# Side-chain swaps in a minibinder against FliT

The target is flagellar protein FliT from a Planctomycetota bacterium.

Target sequence: MIAETYSPAFWQRLTRLRSISRLVLAALEEDDVDRVKALSEEAEERMGEIRPIIESRLQDPDRTEDDEQLADMVGDLKLMNDRILDVLSVKTEETRRAIGEAKEARLRLMRFKATRGGQDARVIDRRG

Starting binder: MKTLEELERELESAARAFEDAIRNGGSSREVQRAQLEYLVALIRFRRQERMEVLDEFLRRYRDA

A model of the two together, with the target as the first chain:
């Protein structure tokens, strides 16, 4: 068949998706959350353009060399998306842990005051 | 593996928590945490939604 399985425009959109993933990682390194959000919105638009083409392709039992190329690029996109989620999860966990440590330190201080400073939490509450 | 429905509920919860942090004047760090958790939930939901068709493609290509 002379026609390619996927148009040049399809490949351009898929390539843009991969570029967006790299840009998201860069934006995360700079803590530019607004840019991450904007890039994610563009990614959804590009994915919406690709999805029906892939869904149509899934109805065809005949494989082509272009399908192998698509499989490789899809695998790459999945790895990059997993990396983005790993980076975000690390940042979120670090923040959660810091907040928890501060709360634990305050709780220990409150128990210390109630036990040693007054021997009685009621005295503290009465002042408050 | 979480279902798309479960991820959607998590996204809605995270979005509300982020809105609440802003509305209630949460500390800068609390707002940042809520924003990050919202982005995690958003990206997980969109990954699952988008990857369903891509995973089907990979499975079919690799399994035949």
């Amino acid at each position: 068949m002379i026609a390619e399985t996927y148009s040049p425009a399809f490949w351009q959109r898929l390539t843009r998706l991969r570029s967006i993933s790299r840009l998201v990682l860069a934006a995360l390194e700079e803590d530019d959350v607004d840019r991450v959000k904007a890039l994610s919105e563009e990614a959804e638009e590009r994915m919406g353009e690709i999805r029906p083409i892939i869904e149509s392709r899934l109805q065809d039992p005949d494989r082509t060399e272009d399908d192998e190329q698509l499989a490789d690029m899809v695998g790459d996109l999945k790895l990059m998306n997993d990396r983005i989620l790993d980076v975000l999860s690390v940042k979120t966990e670090e923040t959660r842990r810091a907040i928890g440590e501060a709360k634990e330190a305050r709780l220990r201080l409150m128990r210390f005051k109630a036990t040693r400073g007054g021997q009685d939490a009621r005295v503290i509450d009465r002042r408050g | 593996m979480k279902t798309l429905e479960e991820l959607e509920r998590e996204l809605e919860s995270a979005a509300r928590a982020f809105e609440d942090a802003i509305r209630n004047g949460g500390s800068s760090r609390e707002v940042q945490r809520a924003q990050l958790e919202y982005l995690v939930a958003l990206i997980r939901f969109r990954r699952q939604e988008r990857m369903e068709v891509l995973d089907e493609f990979l499975r079919r290509y690799r399994d035949a």

All structures and binding outcomes here come from computation, and none has been measured.

## Variant 1

What do the binder swaps Phe57Tyr, Asp63Glu and Ala64Arg do?

Result: Predicted binding is unchanged, so the starting design stays. Tyr57 still lies against target Ile54, Leu58 and Leu70, trading contact with Ala71 for a hydrogen bond to Asp67. Binder positions 63 and 64 make little or no contact either way.

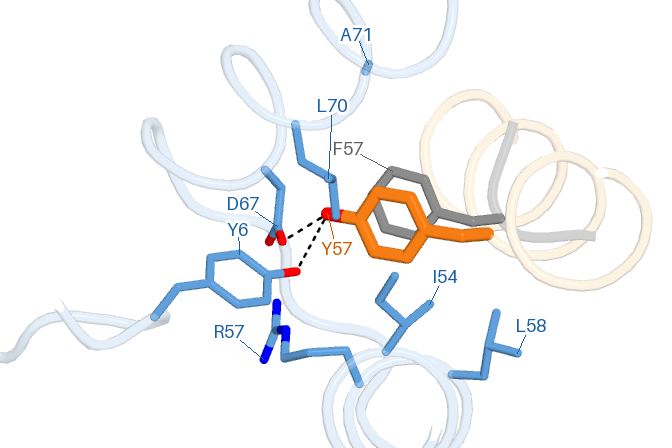
Phe57Tyr, with the old side chain gray, the new one orange, and target residues including Ile54, Asp67 and Leu70 blue. Only one of the repeated predictions is pictured each time, with dashes for its possible hydrogen bonds; the text follows the consensus of the predictions, so the two can differ.

## Variant 2

How does the binder fare with Arg46Gln, Arg47Tyr and Glu49Met?

Result: The swaps are predicted to be harmless, but are not kept. Tyr47 gives up a salt bridge to target Asp82 and meets nonpolar Val24, Ile84 and Leu85. Gln46 adds a hydrogen bond to target Ser40, while Met49 loses a backbone bond to target Arg51. Gains and losses may cancel.

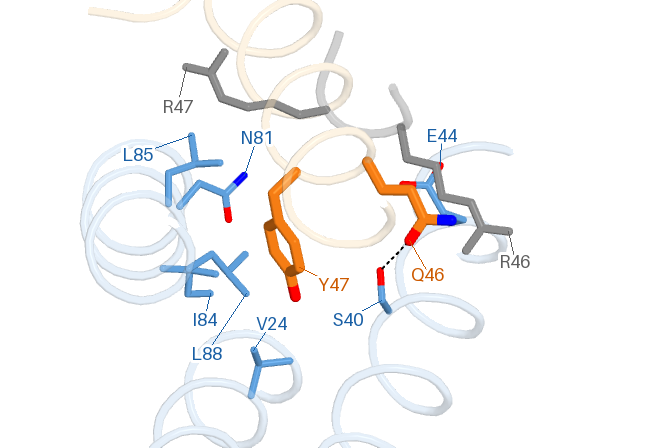
Arg47Tyr and Arg46Gln, with target Val24, Ser40, Glu44, Ile84 and Leu85.

## Variant 3

What follows from Leu36His, Phe57Glu, Tyr61Ala and Ala64Val?

Result: This set is expected to hurt and is dropped. The binder cannot be placed reliably, so its new contacts are unknown. Removing both rings from the patch around target Leu58, Asp67 and Ala71 is a plausible cause, but no swap is isolated.

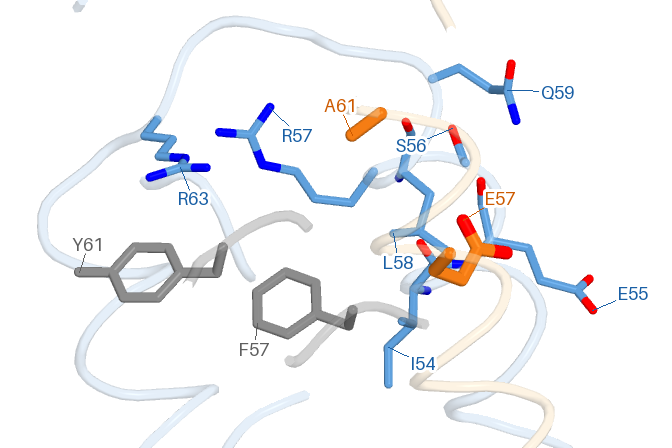
Phe57Glu and Tyr61Ala overlaid on the earlier pose, with target Ile54, Leu58 and Arg63.

## Variant 4

What if Phe57Tyr is paired with Arg33Val?

Result: The pair is computed to be neutral and is set aside. Val33 touches target Thr95 and Ile99 but no longer Arg96. Tyr57 forms hydrogen bonds to target Tyr6 and Asp67, again without evident benefit.

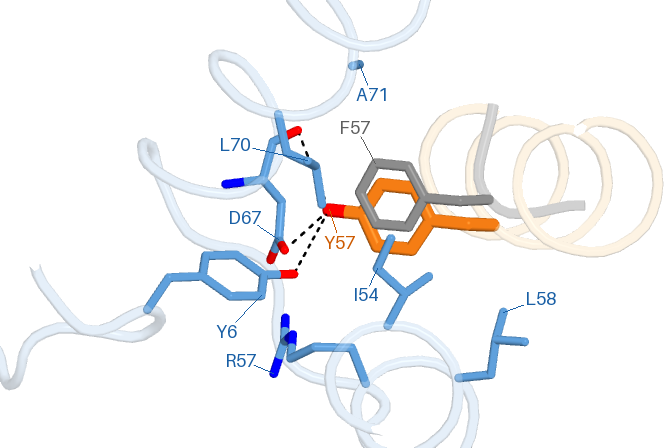
Phe57Tyr, with target Tyr6, Ile54, Leu58 and Asp67.

## Variant 5

How do Arg33Leu and Glu56Ala affect the design?

Result: Predicted binding is improved, making this the best design so far. Leu33 retains contact with target Thr95, Arg96 and Ile99, as Ala56 does with target Leu58. Removing a positive charge beside target Arg96 may help, as may removing a carboxylate beside a leucine.

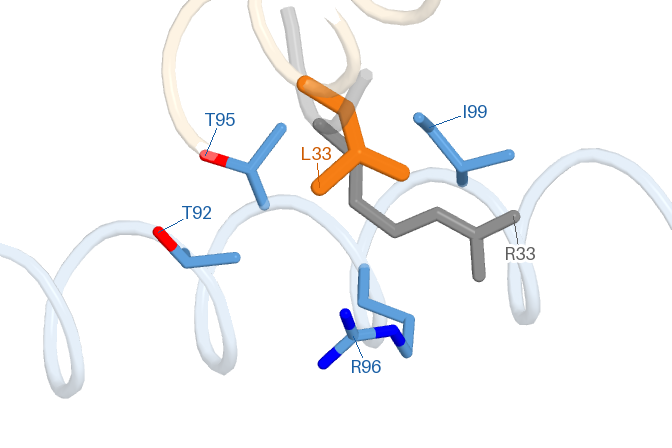
Arg33Leu, with target Thr92, Thr95, Arg96 and Ile99.

## Variant 6

What comes of adding Arg46Lys and Leu54Ile?

Result: No change in affinity is expected, and neither is kept. Lys46 stays against target Glu44 without the salt bridge, and Ile54 holds target Val74 but loses Met47. Those lost contacts appear dispensable here.

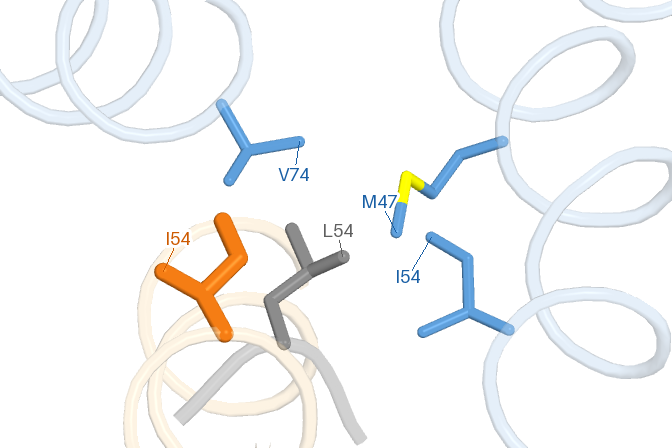
Leu54Ile, with target Met47, Ile54 and Val74.

## Variant 7

What is the effect of Leu33Val with Leu39Phe?

Result: The pair is computed to be unfavorable and is discarded. Both positions keep their target neighbors: Thr95, Arg96 and Ile99 for position 33, and Val36, Lys37 and Leu88 for position 39. Binder Gln35 and Leu36 lose contacts with target Asp34 and Val33, but the cause remains unclear.

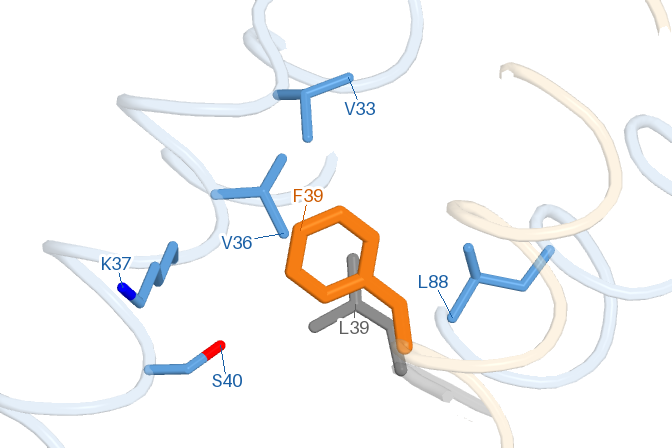
Leu39Phe, with target Val36, Lys37 and Leu88.

## Variant 8

Where do Arg29Trp, Arg46His and Arg50Glu lead?

Result: They are expected to reduce affinity and are left behind. Trp29 extends from target Ile99 to Thr95 and Ala98, while His46 replaces a salt bridge to target Glu44 with a hydrogen bond. Glu50 keeps that position's contacts, but a more negative binder surface may sit poorly near target Glu44.

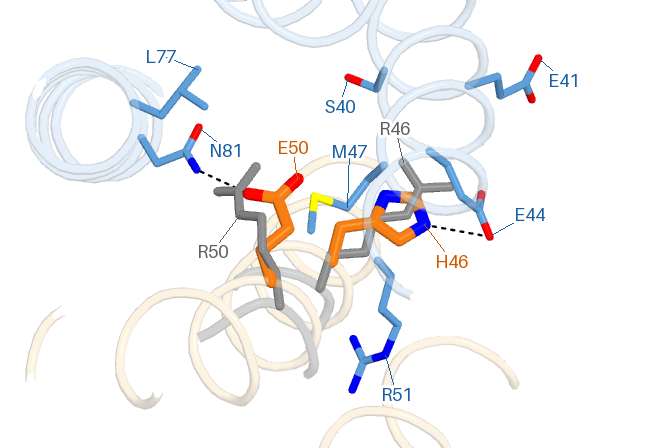
Arg50Glu and Arg46His, with target Glu44, Met47 and Asn81.

## Variant 9

What happens with Gly26Arg and Phe57Val?

Result: Predicted binding is greatly improved, and both swaps carry forward. Loop position 26 has no stable contact before or after. Val57 leaves target Ile54 and Asp67, keeps Leu58, Leu70 and Ala71, and reaches Val74. A compact nonpolar residue may seat the helix better, though the two swaps are not tested separately.

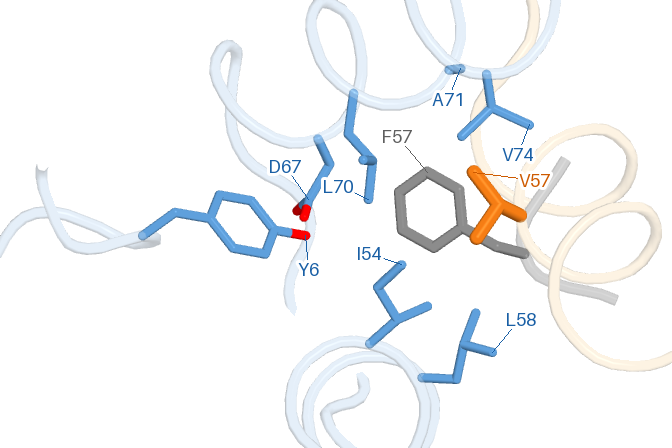
Phe57Val, with target Leu58, Leu70, Ala71 and Val74.

## Variant 10

How does the design respond to Leu4Val, Val40Leu and Tyr61Phe?

Result: The trio is predicted to be helpful and gives the best design so far. The longer Leu40 reaches target Ser89 as well as Leu88. Phe61, lacking the hydroxyl, rests against target Arg57 instead of bonding to its backbone. Position 4 makes no lasting contact, so closer packing at the other two is a possible explanation.

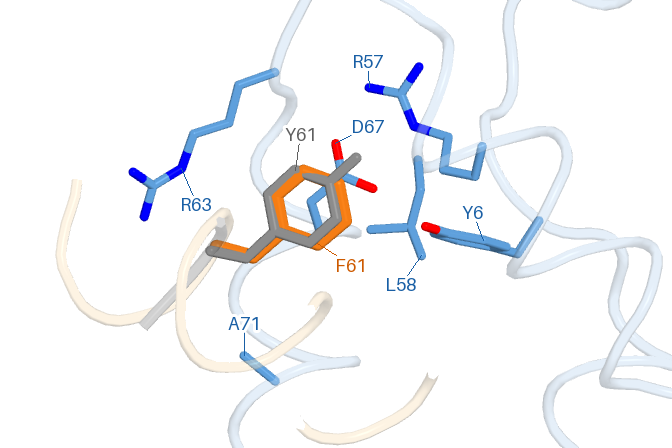
Tyr61Phe, with target Arg57, Leu58, Arg63 and Asp67.

## Variant 11

What do Leu42Phe, Arg50Ile and Arg62Lys bring?

Result: Predicted binding is reduced, so none is kept. Phe42 gains contact with target Lys37, and Ile50 lies against target Ala43 and Met47. However, the two arginines' salt bridges to target Glu44 and Asp72 disappear, which may outweigh the added packing.

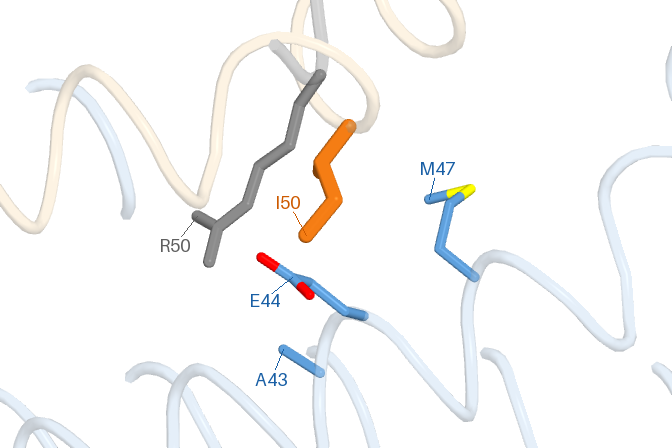
Arg50Ile, with the old binder overlaid on the new pose beside target Ala43, Glu44 and Met47.

## Variant 12

What about Tyr38Arg, Ile43Leu and Val53Gly?

Result: The set is predicted to be harmless, and the best design so far stands. Arg38 brings positive charge near target Lys37, Leu43 shifts from target Leu85 to Leu88, and Gly53 loses target Ile54 and Glu55. New contacts from binder residues 39, 46 and 47 may compensate.

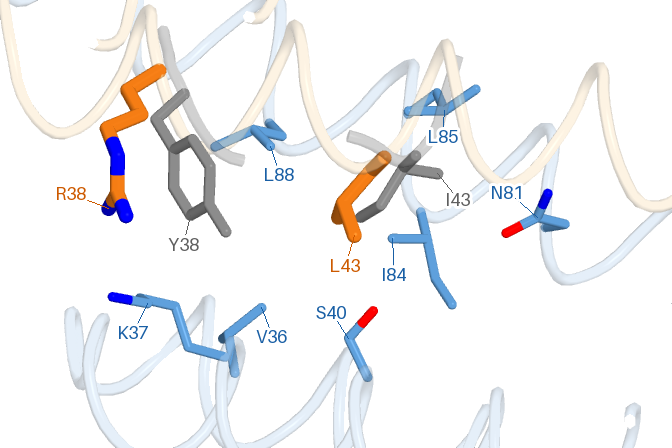
Ile43Leu and Tyr38Arg, with target Lys37, Leu85 and Leu88.

## Variant 13

How do Tyr38Met and Glu49Gln perform?

Result: They leave predicted binding unchanged and are not adopted. Met38 touches target Lys37 as tyrosine does. Gln49 removes a negative charge near target Glu44 and gains a backbone hydrogen bond to target Arg51, with no apparent net benefit.

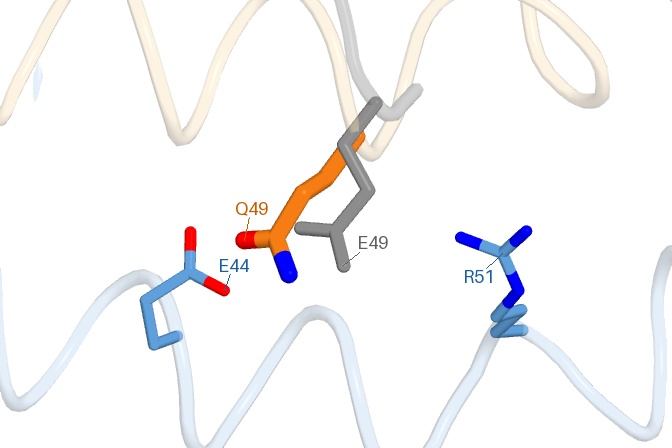
Glu49Gln, with target Glu44 and Arg51.

## Variant 14

What happens when Ile43Trp joins Asp55Tyr?

Result: The combination is predicted to be harmful and is dropped. Trp43 spreads beyond target Leu85 to Val24, Ser40, Asn81, Ile84 and Leu88, while Tyr55 touches target Lys78 without the former salt bridge. Crowding by the tryptophan or loss of the charge pair could be responsible.

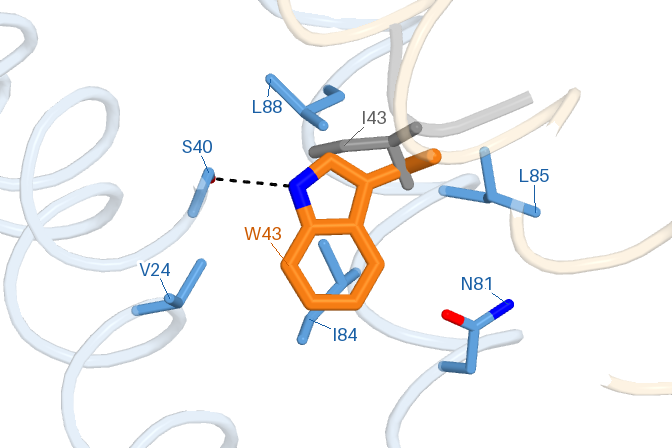
Ile43Trp, with target Val24, Ser40, Ile84, Leu85 and Leu88.

## Variant 15

What do Leu39Phe, Leu40Trp, Met51Asn and Val53Leu do together?

Result: They are expected to enhance affinity, and all carry forward. Trp40 keeps target Leu88, adds Leu28, Val33 and Lys91, and hydrogen-bonds to Thr95, suggesting a site suited to a broad ring with a polar edge. Phe39 adds target Val33. Asn51 bonds to target Asn81 and Asp82, where methionine has no stable partner, and Leu53 trades target Glu55 for Arg51. The credit belongs to the group, especially as Phe39 also appears in an unfavorable pair.

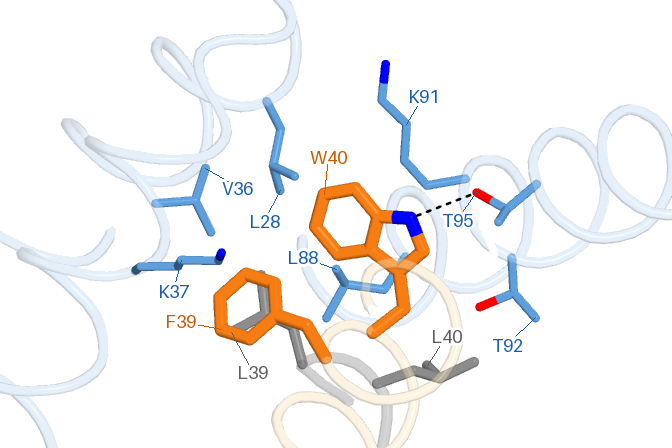
Leu40Trp and Leu39Phe, with target Leu28, Val36, Leu88, Lys91 and Thr95.

## Variant 16

What is the outcome of Glu30Arg, Leu53Val and Ala56Asp?

Result: These swaps are computed to be strongly unfavorable and are rejected. Arg30 loses the salt bridge to target Arg106 and touches Ile99 instead, while binder Glu10 loses its bridge to target Arg96. Val53 keeps the same neighbors, and Asp56 sets a charge against target Leu58. Both lost charge pairing and that mismatch may contribute.

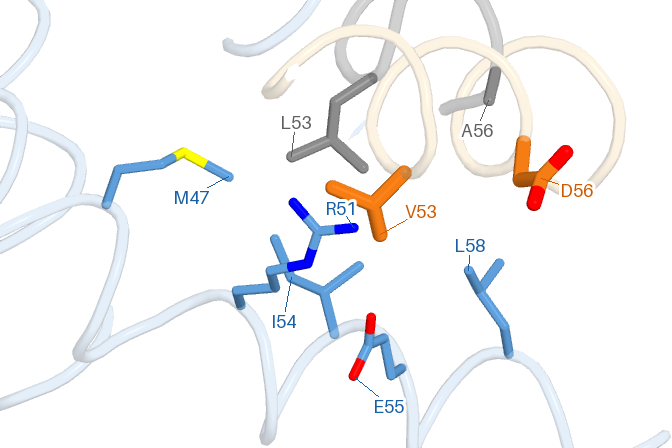
Leu53Val and Ala56Asp, with target Arg51, Ile54 and Leu58.

## What this target wants from a binder

The best design overall is variant 15, which also carries the swaps of variants 5, 9 and 10. Its interface is modelled confidently, and its predicted binding is greatly improved over the start.

Final binder: MKTVEELERELESAARAFEDAIRNGRSSREVQLAQLEYFWALIRFRRQERNELLDAVLRRFRDA

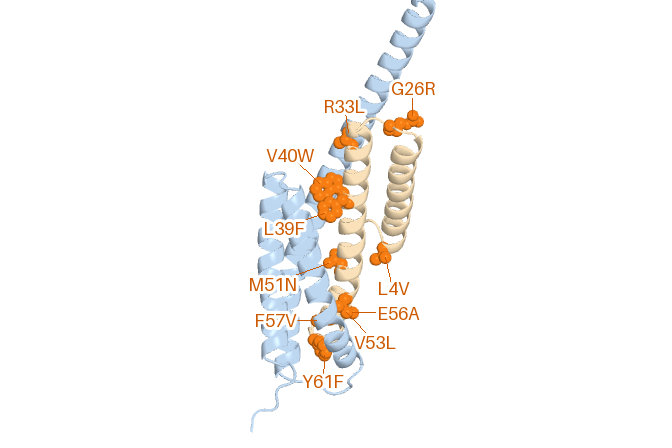
The final complex, with the target pale blue, the binder pale orange and side chains that differ from the start as orange spheres.

The predictions favor a nonpolar stripe along the binder's second helix, although every gain comes from grouped swaps. At one end, Leu33 meets target Ile99, and Trp40 lies among target Leu28, Val33 and Leu88. At the other, Leu54, a compact Val57 and Leu58 gather around target Val74, while Phe61 covers target Leu58 and Leu70.

They also favor complementary polar partners along that stripe: acidic residues at binder positions 10, 30 and 55 for target Arg96, Arg106 and Lys78, arginine at 50 for target Glu44, and asparagine at 51 for target Asn81 and Asp82.

The predictions disfavor combinations that replace binder Arg50, reverse the charge at 30 while adding an acid at 56, pair a bulky 43 with an uncharged 55, or put a charge at 57 while removing the ring at 61. Extra contacts alone do not reliably improve predicted binding, so size and charge should be matched to each site.